A tryptophan sits on a loop of the DUF192 domain-containing protein from Haladaptatus, at a site that also includes a proline-bearing loop and a helical stretch rich in leucine and valine. This protein is our target, and an 88-residue minibinder is our first lead. Nothing here comes from an experiment: the structures and all effects on binding are computed.

Target sequence: MHVVHRRDGEERTLVAHVEPVDSLRSRVEGLVRLAVRDDYGLVFEFGSVGDRRASTVATPLALDVVWTENGEVTNVARLPRWTGTARGTGDRVFEFSGGVVRNVRPGDELVTSQAQSSRSTE

Starting binder: MKKLKKAMKKLAKSFEDGDEKKAEKYLKKAKKLYKDNPDAGEAIWKALKKEFGKKIALLASFALHLVMQNEDIDEKELIEALKEAAKD

Predicted complex (target, then binder):
Amino acid sequence: MHVVHRRDGEERTLVAHVEPVDSLRSRVEGLVRLAVRDDYGLVFEFGSVGDRRASTVATPLALDVVWTENGEVTNVARLPRWTGTARGTGDRVFEFSGGVVRNVRPGDELVTSQAQSSRSTE
Amino acid sequence: MKKLKKAMKKLAKSFEDGDEKKAEKYLKKAKKLYKDNPDAGEAIWKALKKEFGKKIALLASFALHLVMQNEDIDEKELIEALKEAAKD
């Protein structure tokens, strides 16, 4: 699954690999992959809009974080290693390796794509 | 800070040895000590990397990160997930 950034009818692939976090195991595995890859991200899906906190407390990872509400970006934060915290409103939160997210602003769209053109019945 | 570093080294050793009970014990100690030493991360990270290598150091750091982020987390389940992630 990858993430596409949209603004004013223009699209680009922001990150080639995004994994949903749906368990503690997937979160741990995702953190390991974030630490060793730089075109990788995690998406947390909450099922409802709410106040969502992101942090790098106690971790050597710097993170780029994007909150979305129904696909629309509501906040963007860059969190330094060890001490970063930020909040945003959304039903999804994306976490990427630090320095990966550029030129993303509130009002833009982030859309996940499961490579629909490549998914066939076989 | 010295107590925190010692607890984190024992946590890392627990992951290296696969000792889940010790991992849980030292994770609880590290959580309490980190609240009083939030600036200690880089020094501890360097020490863990030097002694245990990057992979084990990441596992120890991620354990602490997740318990600091979510106080309701099941520490036994977390340690099990980290142990599984340590497999190649």
């Amino acid at each position: 699954m990858h993430v596409v950034h949209r603004r004013d009818g223009e699209e680009r692939t922001l990150v080639a690999h995004v994994e949903p976090v749906d368990s503690l195991r997937s979160r741990v595995e995702g953190l390991v992959r974030l630490a060793v890859r730089d075109d990788y991200g995690l998406v947390f899906e909450f099922g409802s809009v709410g106040d969502r906190r992101a942090s790098t407390v106690a971790t050597p990872l710097a993170l780029d974080v994007v909150w979305t509400e129904n696909g629309e970006v509501t906040n963007v934060a860059r969190l330094p290693r060890w001490t970063g915290t930020a909040r945003g409103t959304g039903d999804r939160v994306f976490e990427f390796s630090g320095g990966v997210v550029r030129n993303v602003r509130p009002g833009d769209e982030l859309v996940t794509s499961q490579a629909q053109s490549s998914r066939s019945t076989e | 800070m010295k107590k925190l570093k010692k607890a984190m080294k024992k946590l890392a050793k627990s992951f290296e040895d696969g000792d889940e009970k010790k991992a849980e014990k030292y994770l609880k100690k590290a959580k309490k000590l980190y609240k009083d030493n939030p600036d200690a991360g880089e020094a501890i990270w360097k020490a863990l990397k030097k002694e245990f290598g990057k992979k084990i150091a990441l596992l120890a750091s991620f354990a602490l990160h997740l318990v600091m982020q979510n106080e309701d987390i099941d520490e036994k389940e977390l340690i099990e997930a980290l142990k599984e992630a340590a497999k190649d």

Every change is made in the binder, and each candidate is compared with the current lead, which it replaces only if it does better.

## Positions 62 and 84

What happens with tyrosine in place of Phe62 and glutamine in place of Glu84? The pair is predicted to be neutral. The new ring still rests on the target's Leu31 and Val32, trades Leu61 for Thr59, and hydrogen-bonds to the Leu31 backbone. Position 84 only grazes target Arg25 either way.

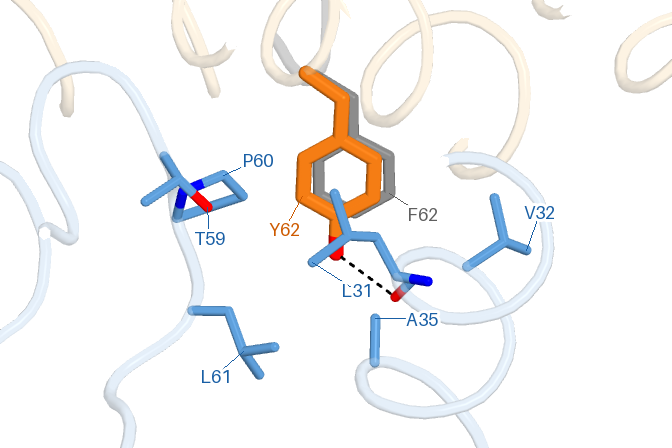
Tyrosine (orange) in place of Phe62 (gray), with target residues including Leu31, Val32 and Thr59 in blue. Throughout, dashed lines are the polar contacts of just the one model drawn; a bond that most other predictions lack is treated as absent in the text.

## Position 65

How does tyrosine fare in place of His65? The predicted effect is neutral. Histidine lies against the target's Thr56, Ala58 and Thr59 and hydrogen-bonds to the Val57 backbone. Tyrosine keeps both threonine contacts and bonds instead to target Arg27 and the Ser55 backbone, apparently a fair exchange.

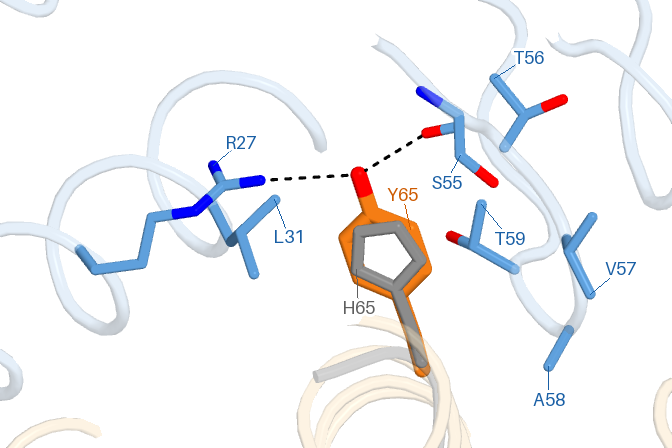
Tyrosine in place of His65, with target Arg27, Leu31 and Ser55 through Thr59.

## Position 68

What about valine in place of Met68? It is predicted to leave stability about the same. The shorter side chain nearly loses target Val57, which the binder's Tyr34 picks up. Binder Glu42 also loses its bonds to target Arg81 and Trp82, at no evident net cost.

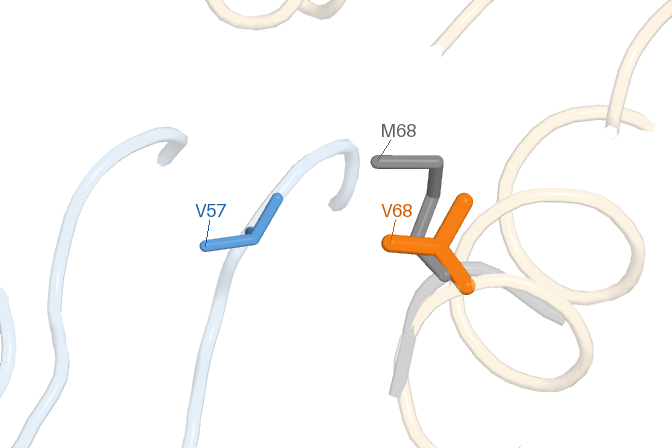
Valine in place of Met68, beside target Val57.

## Positions 34 and 82

What follows from isoleucine in place of Tyr34 and glutamate in place of Leu82? Together they are predicted to destabilize the complex greatly. Position 34 shifts from target Ala58 to Val57, position 82 lets go of target Val28, and the binder's Glu42 loses its bonds. A charge facing greasy valine is a plausible culprit, though it is not tested alone.

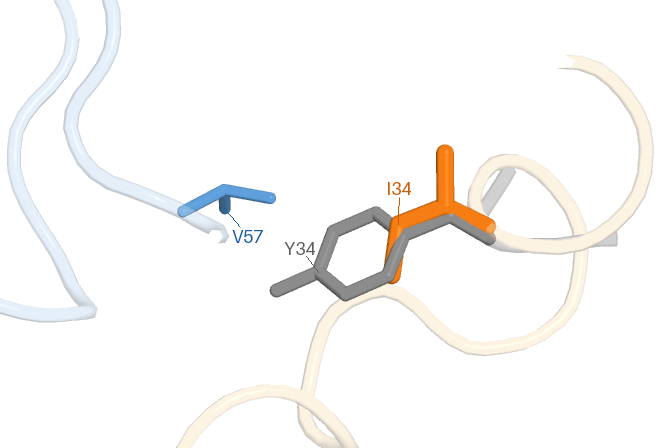
Isoleucine in place of Tyr34 near target Val57, with the old binder laid onto the new pose.

## Positions 58 and 64

How about valine in place of Leu58 with tyrosine in place of Leu64? This candidate is predicted to be strongly deleterious. The leucines touch the target's Ala35 and Ala58, respectively. The altered binder cannot be placed reliably, so there are no new contacts to explain the loss.

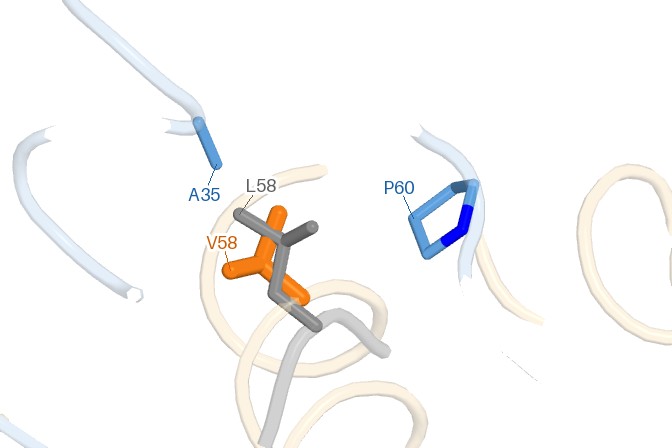
Valine in place of Leu58, with target Ala35 and Pro60.

## Positions 61 and 65

What do glutamate in place of Ser61 and valine in place of His65 do? They are predicted to destabilize the complex severely. Serine only brushes the target's Ala58 and Pro60, while histidine bonds to that loop's backbone, which a valine side chain cannot do. The new arrangement is too uncertain to assign blame.

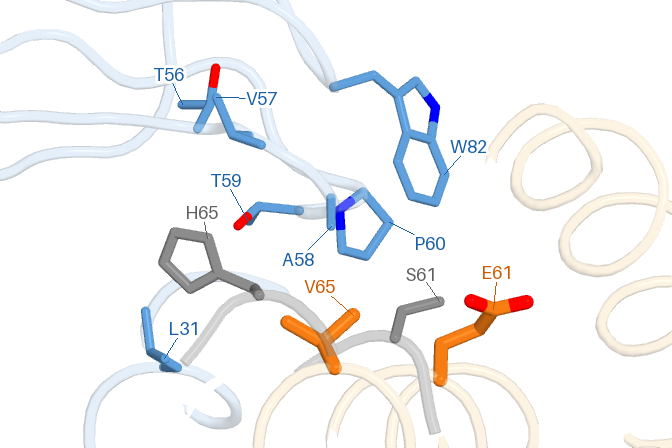
Valine in place of His65 and glutamate in place of Ser61, with target Thr56 through Pro60 and Trp82.

## Position 58

Does lysine in place of Leu58 matter? Yes, it is predicted to be deleterious. Lysine still touches target Ala35, but its charge may suit this nonpolar spot poorly. The binder's Glu42 also loses its bonds, although an earlier candidate tolerates that.

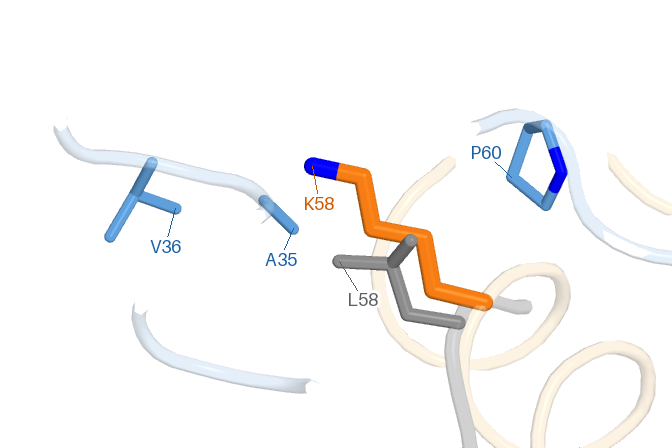
Lysine in place of Leu58, with target Ala35, Val36 and Pro60.

## Positions 42 and 74

What if the binder has aspartate in place of Glu42 and glutamate in place of Asp74? The swap is predicted to destabilize the complex. The shorter acid at 42 keeps the salt bridge to target Arg81 and touches Trp82, but no longer hydrogen-bonds to it. Positions 74 and 77 both lose touch with target Leu24. Either change could be responsible.

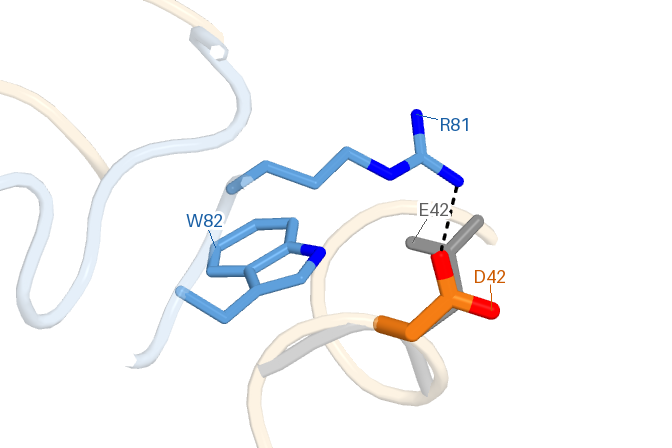
Aspartate in place of Glu42, with target Arg81 and Trp82.

## Positions 65 and 84

What comes of glutamate in place of His65 and aspartate in place of Glu84? The combination is predicted to be deleterious. Position 65 gives up target Thr56 and the Val57 backbone bond, gaining a hydrogen bond to Thr59. Binder Asp84 forms a salt bridge with target Arg25, so an attractive new contact need not mean a better design.

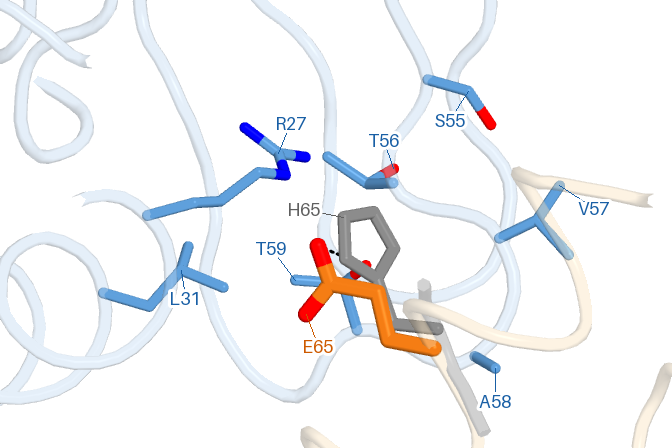
Glutamate in place of His65, with target Ser55 through Thr59.

## Positions 34 and 69

How do arginine in place of Tyr34 and tyrosine in place of Gln69 fare? They are predicted to destabilize the complex. Arginine merely skims target Ala58, where the ring had settled. Binder Tyr69 lies along the target's Arg53, Ser55 and Val57 but lacks glutamine's hydrogen bond to Arg27. The losses may outweigh the gains.

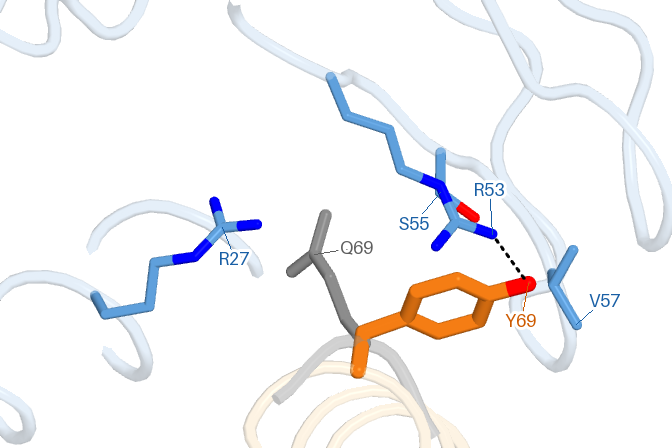
Tyrosine in place of Gln69, with target Arg27, Arg53, Ser55 and Val57.

## Position 85

Does glycine in place of Ala85 make a difference? It is predicted to be neutral. Alanine hardly reaches the target's Val28 and Val32, so removing its methyl group probably sacrifices little.

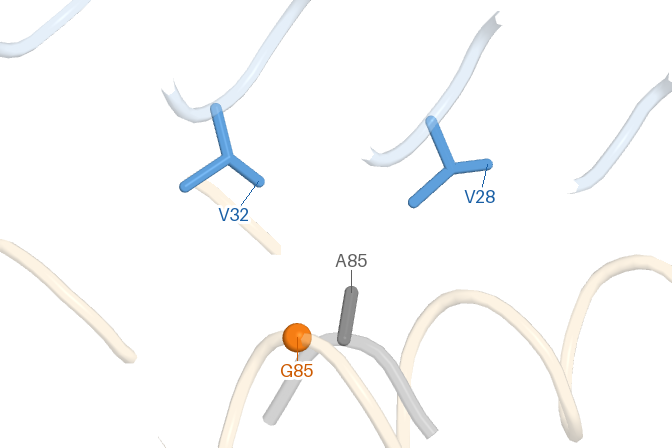
Glycine in place of Ala85, with target Val28 and Val32.

## Positions 34 and 42

What about glycine in place of Tyr34 with aspartate in place of Glu42? A deleterious effect is predicted. Glycine has no side chain to cover target Ala58, and aspartate again holds target Arg81 without bonding to Trp82. That repetition suggests glutamate's reach matters, though aspartate is never tried alone.

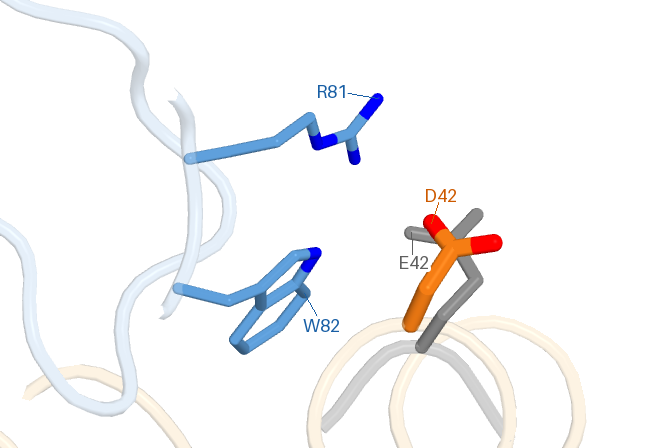
Aspartate in place of Glu42, beside target Arg81 and Trp82.

## Position 61

What does phenylalanine do in place of Ser61? It is predicted to stabilize the complex, and this candidate becomes the current lead. Where serine scarcely met the target, the ring settles against its Pro60 and Trp82. Proline and tryptophan both offer broad nonpolar faces to an aromatic partner, which likely explains the gain.

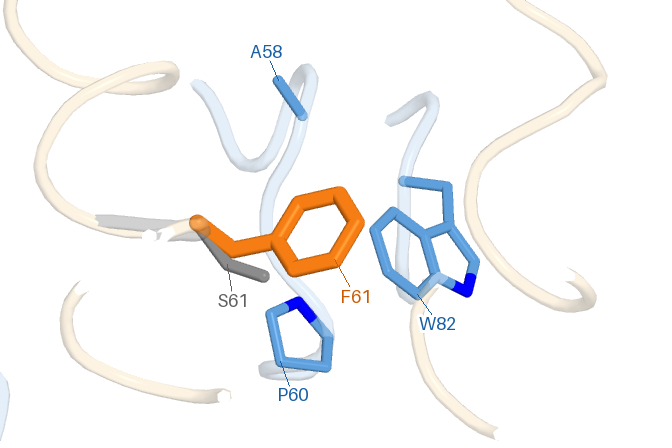
Phenylalanine in place of Ser61, with target Ala58, Pro60 and Trp82.

## Positions 66 and 68

With Phe61 carried forward, what do phenylalanine in place of Leu66 and tryptophan in place of Met68 do? The pair is predicted to be deleterious. Position 66 keeps the target's Arg27 and Leu31 and adds Val28, while tryptophan meets target Val57 more fully. Binder Glu84 loses target Arg25, but the contacts offer no clear explanation.

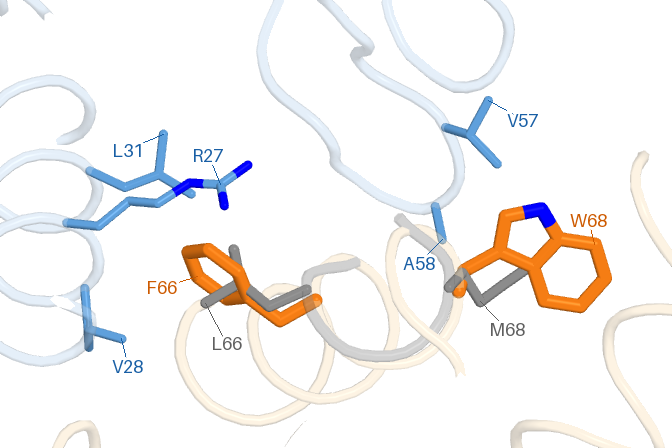
Phenylalanine in place of Leu66 and tryptophan in place of Met68, with target Arg27, Val28, Leu31 and Val57.

## Positions 65 and 77

How about glutamine in place of His65 and isoleucine in place of Glu77? These changes are predicted to destabilize the complex sharply. Glutamine keeps target Ala58 and bonds to Thr59, but loses Ser55, Thr56 and the Val57 backbone. Position 77 touches target Leu24 either way, so suspicion falls mainly on position 65.

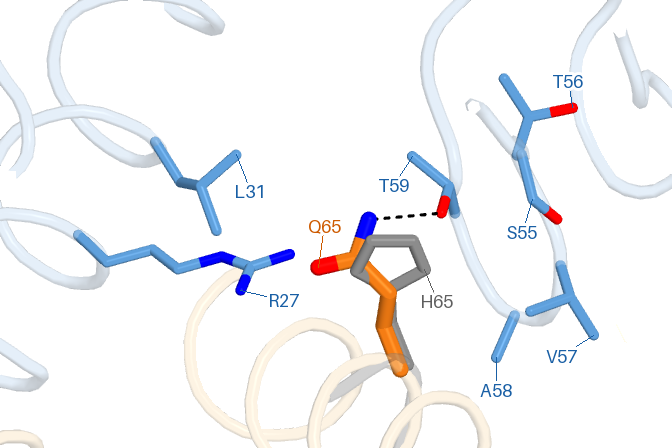
Glutamine in place of His65, with target Ser55 through Thr59.

## Positions 34 and 65

What happens with glutamate in place of both Tyr34 and His65? The result is predicted to be highly deleterious. Position 34 loses its hold on target Ala58. Binder Glu65 gains a salt bridge to target Arg27 but keeps only Ala58 of histidine's partners. Charge pairing seems not to make up for the two lost rings.

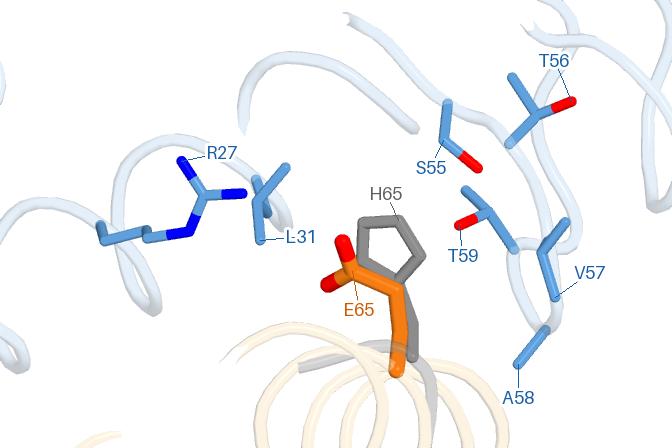
Glutamate in place of His65, with target Arg27, Leu31 and Ser55 through Thr59.

## Positions 82 and 85

What happens with valine in place of both Leu82 and Ala85? This candidate is predicted to be beneficial and takes over as the current lead. Position 82 stays on target Val28, while position 85 now sits against both Val28 and Glu29. Binder Ala81 also gains target Leu24. A snugger fit between helices may be the reason, though neither valine can be credited alone.

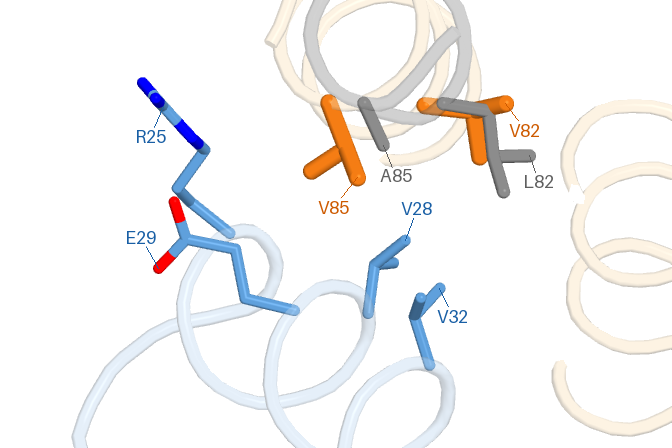
Valine in place of both Ala85 and Leu82, with target Arg25, Val28, Glu29 and Val32.

## Position 62

With both valines kept, how does tryptophan fare in place of Phe62? It is predicted to destabilize the complex greatly. The larger ring retains the target's Leu31, Val32, Thr59 and Leu61 and adds a bond to the Leu31 backbone. Nearby, however, binder His65 leaves target Ser55 and Thr56 for Ala58. Since tyrosine is tolerated in the starting design, tryptophan's extra bulk may be displacing its neighbor.

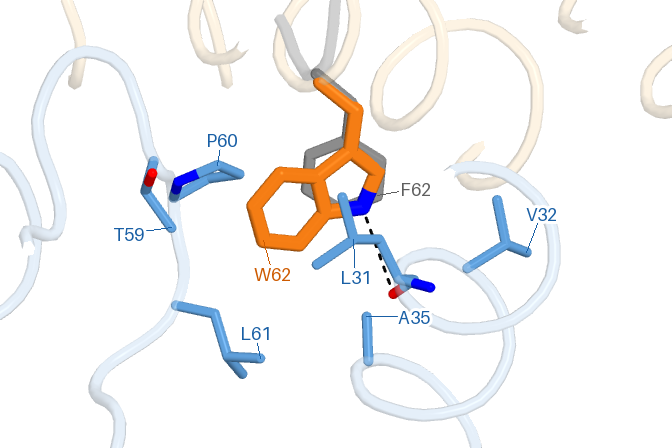
Tryptophan in place of Phe62, with target Leu31, Val32, Thr59 and Leu61.

## What this target wants

The best design has phenylalanine in place of Ser61 and valine in place of both Leu82 and Ala85. It is predicted to form a far more stable complex than the starting binder, with a confidently modelled interface.

Final binder: MKKLKKAMKKLAKSFEDGDEKKAEKYLKKAKKLYKDNPDAGEAIWKALKKEFGKKIALLAFFALHLVMQNEDIDEKELIEAVKEVAKD

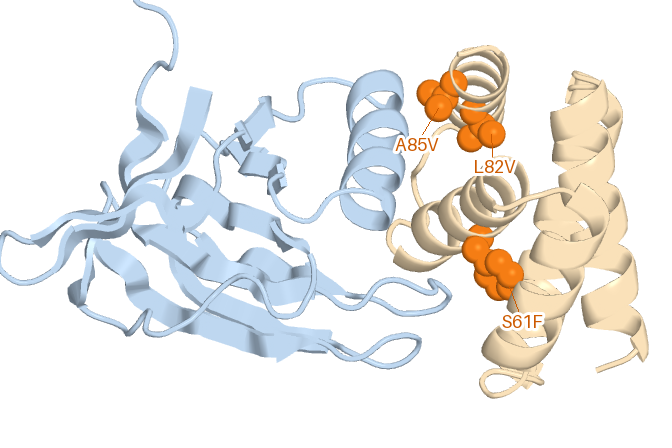
The final complex, with the target pale blue, the binder pale orange and its changed side chains as orange spheres.

The binder's fourth helix carries much of the interface. There the predictions favor phenylalanine at 61 against target Pro60 and Trp82, phenylalanine or tyrosine at 62 against target Leu31 and Val32, and a hydrogen-bonding ring, histidine or tyrosine, at 65 along target Ser55 through Thr59. Leucine remains the choice at 58, 64 and 66.

On the flanks, where the evidence comes largely from paired changes, they favor compact nonpolar side chains at 82 and 85 around target Val28, tyrosine at 34 over target Ala58, and glutamate at 42 to reach target Arg81 and Trp82.

They argue against tryptophan at 62 and lysine at 58 and, less directly, against a charge at 82, losing the ring at 65, or enlarging 66 and 68 together. Overall, the predictions favor adding nonpolar contact where a small side chain falls short of the target, while preserving the contacts around it.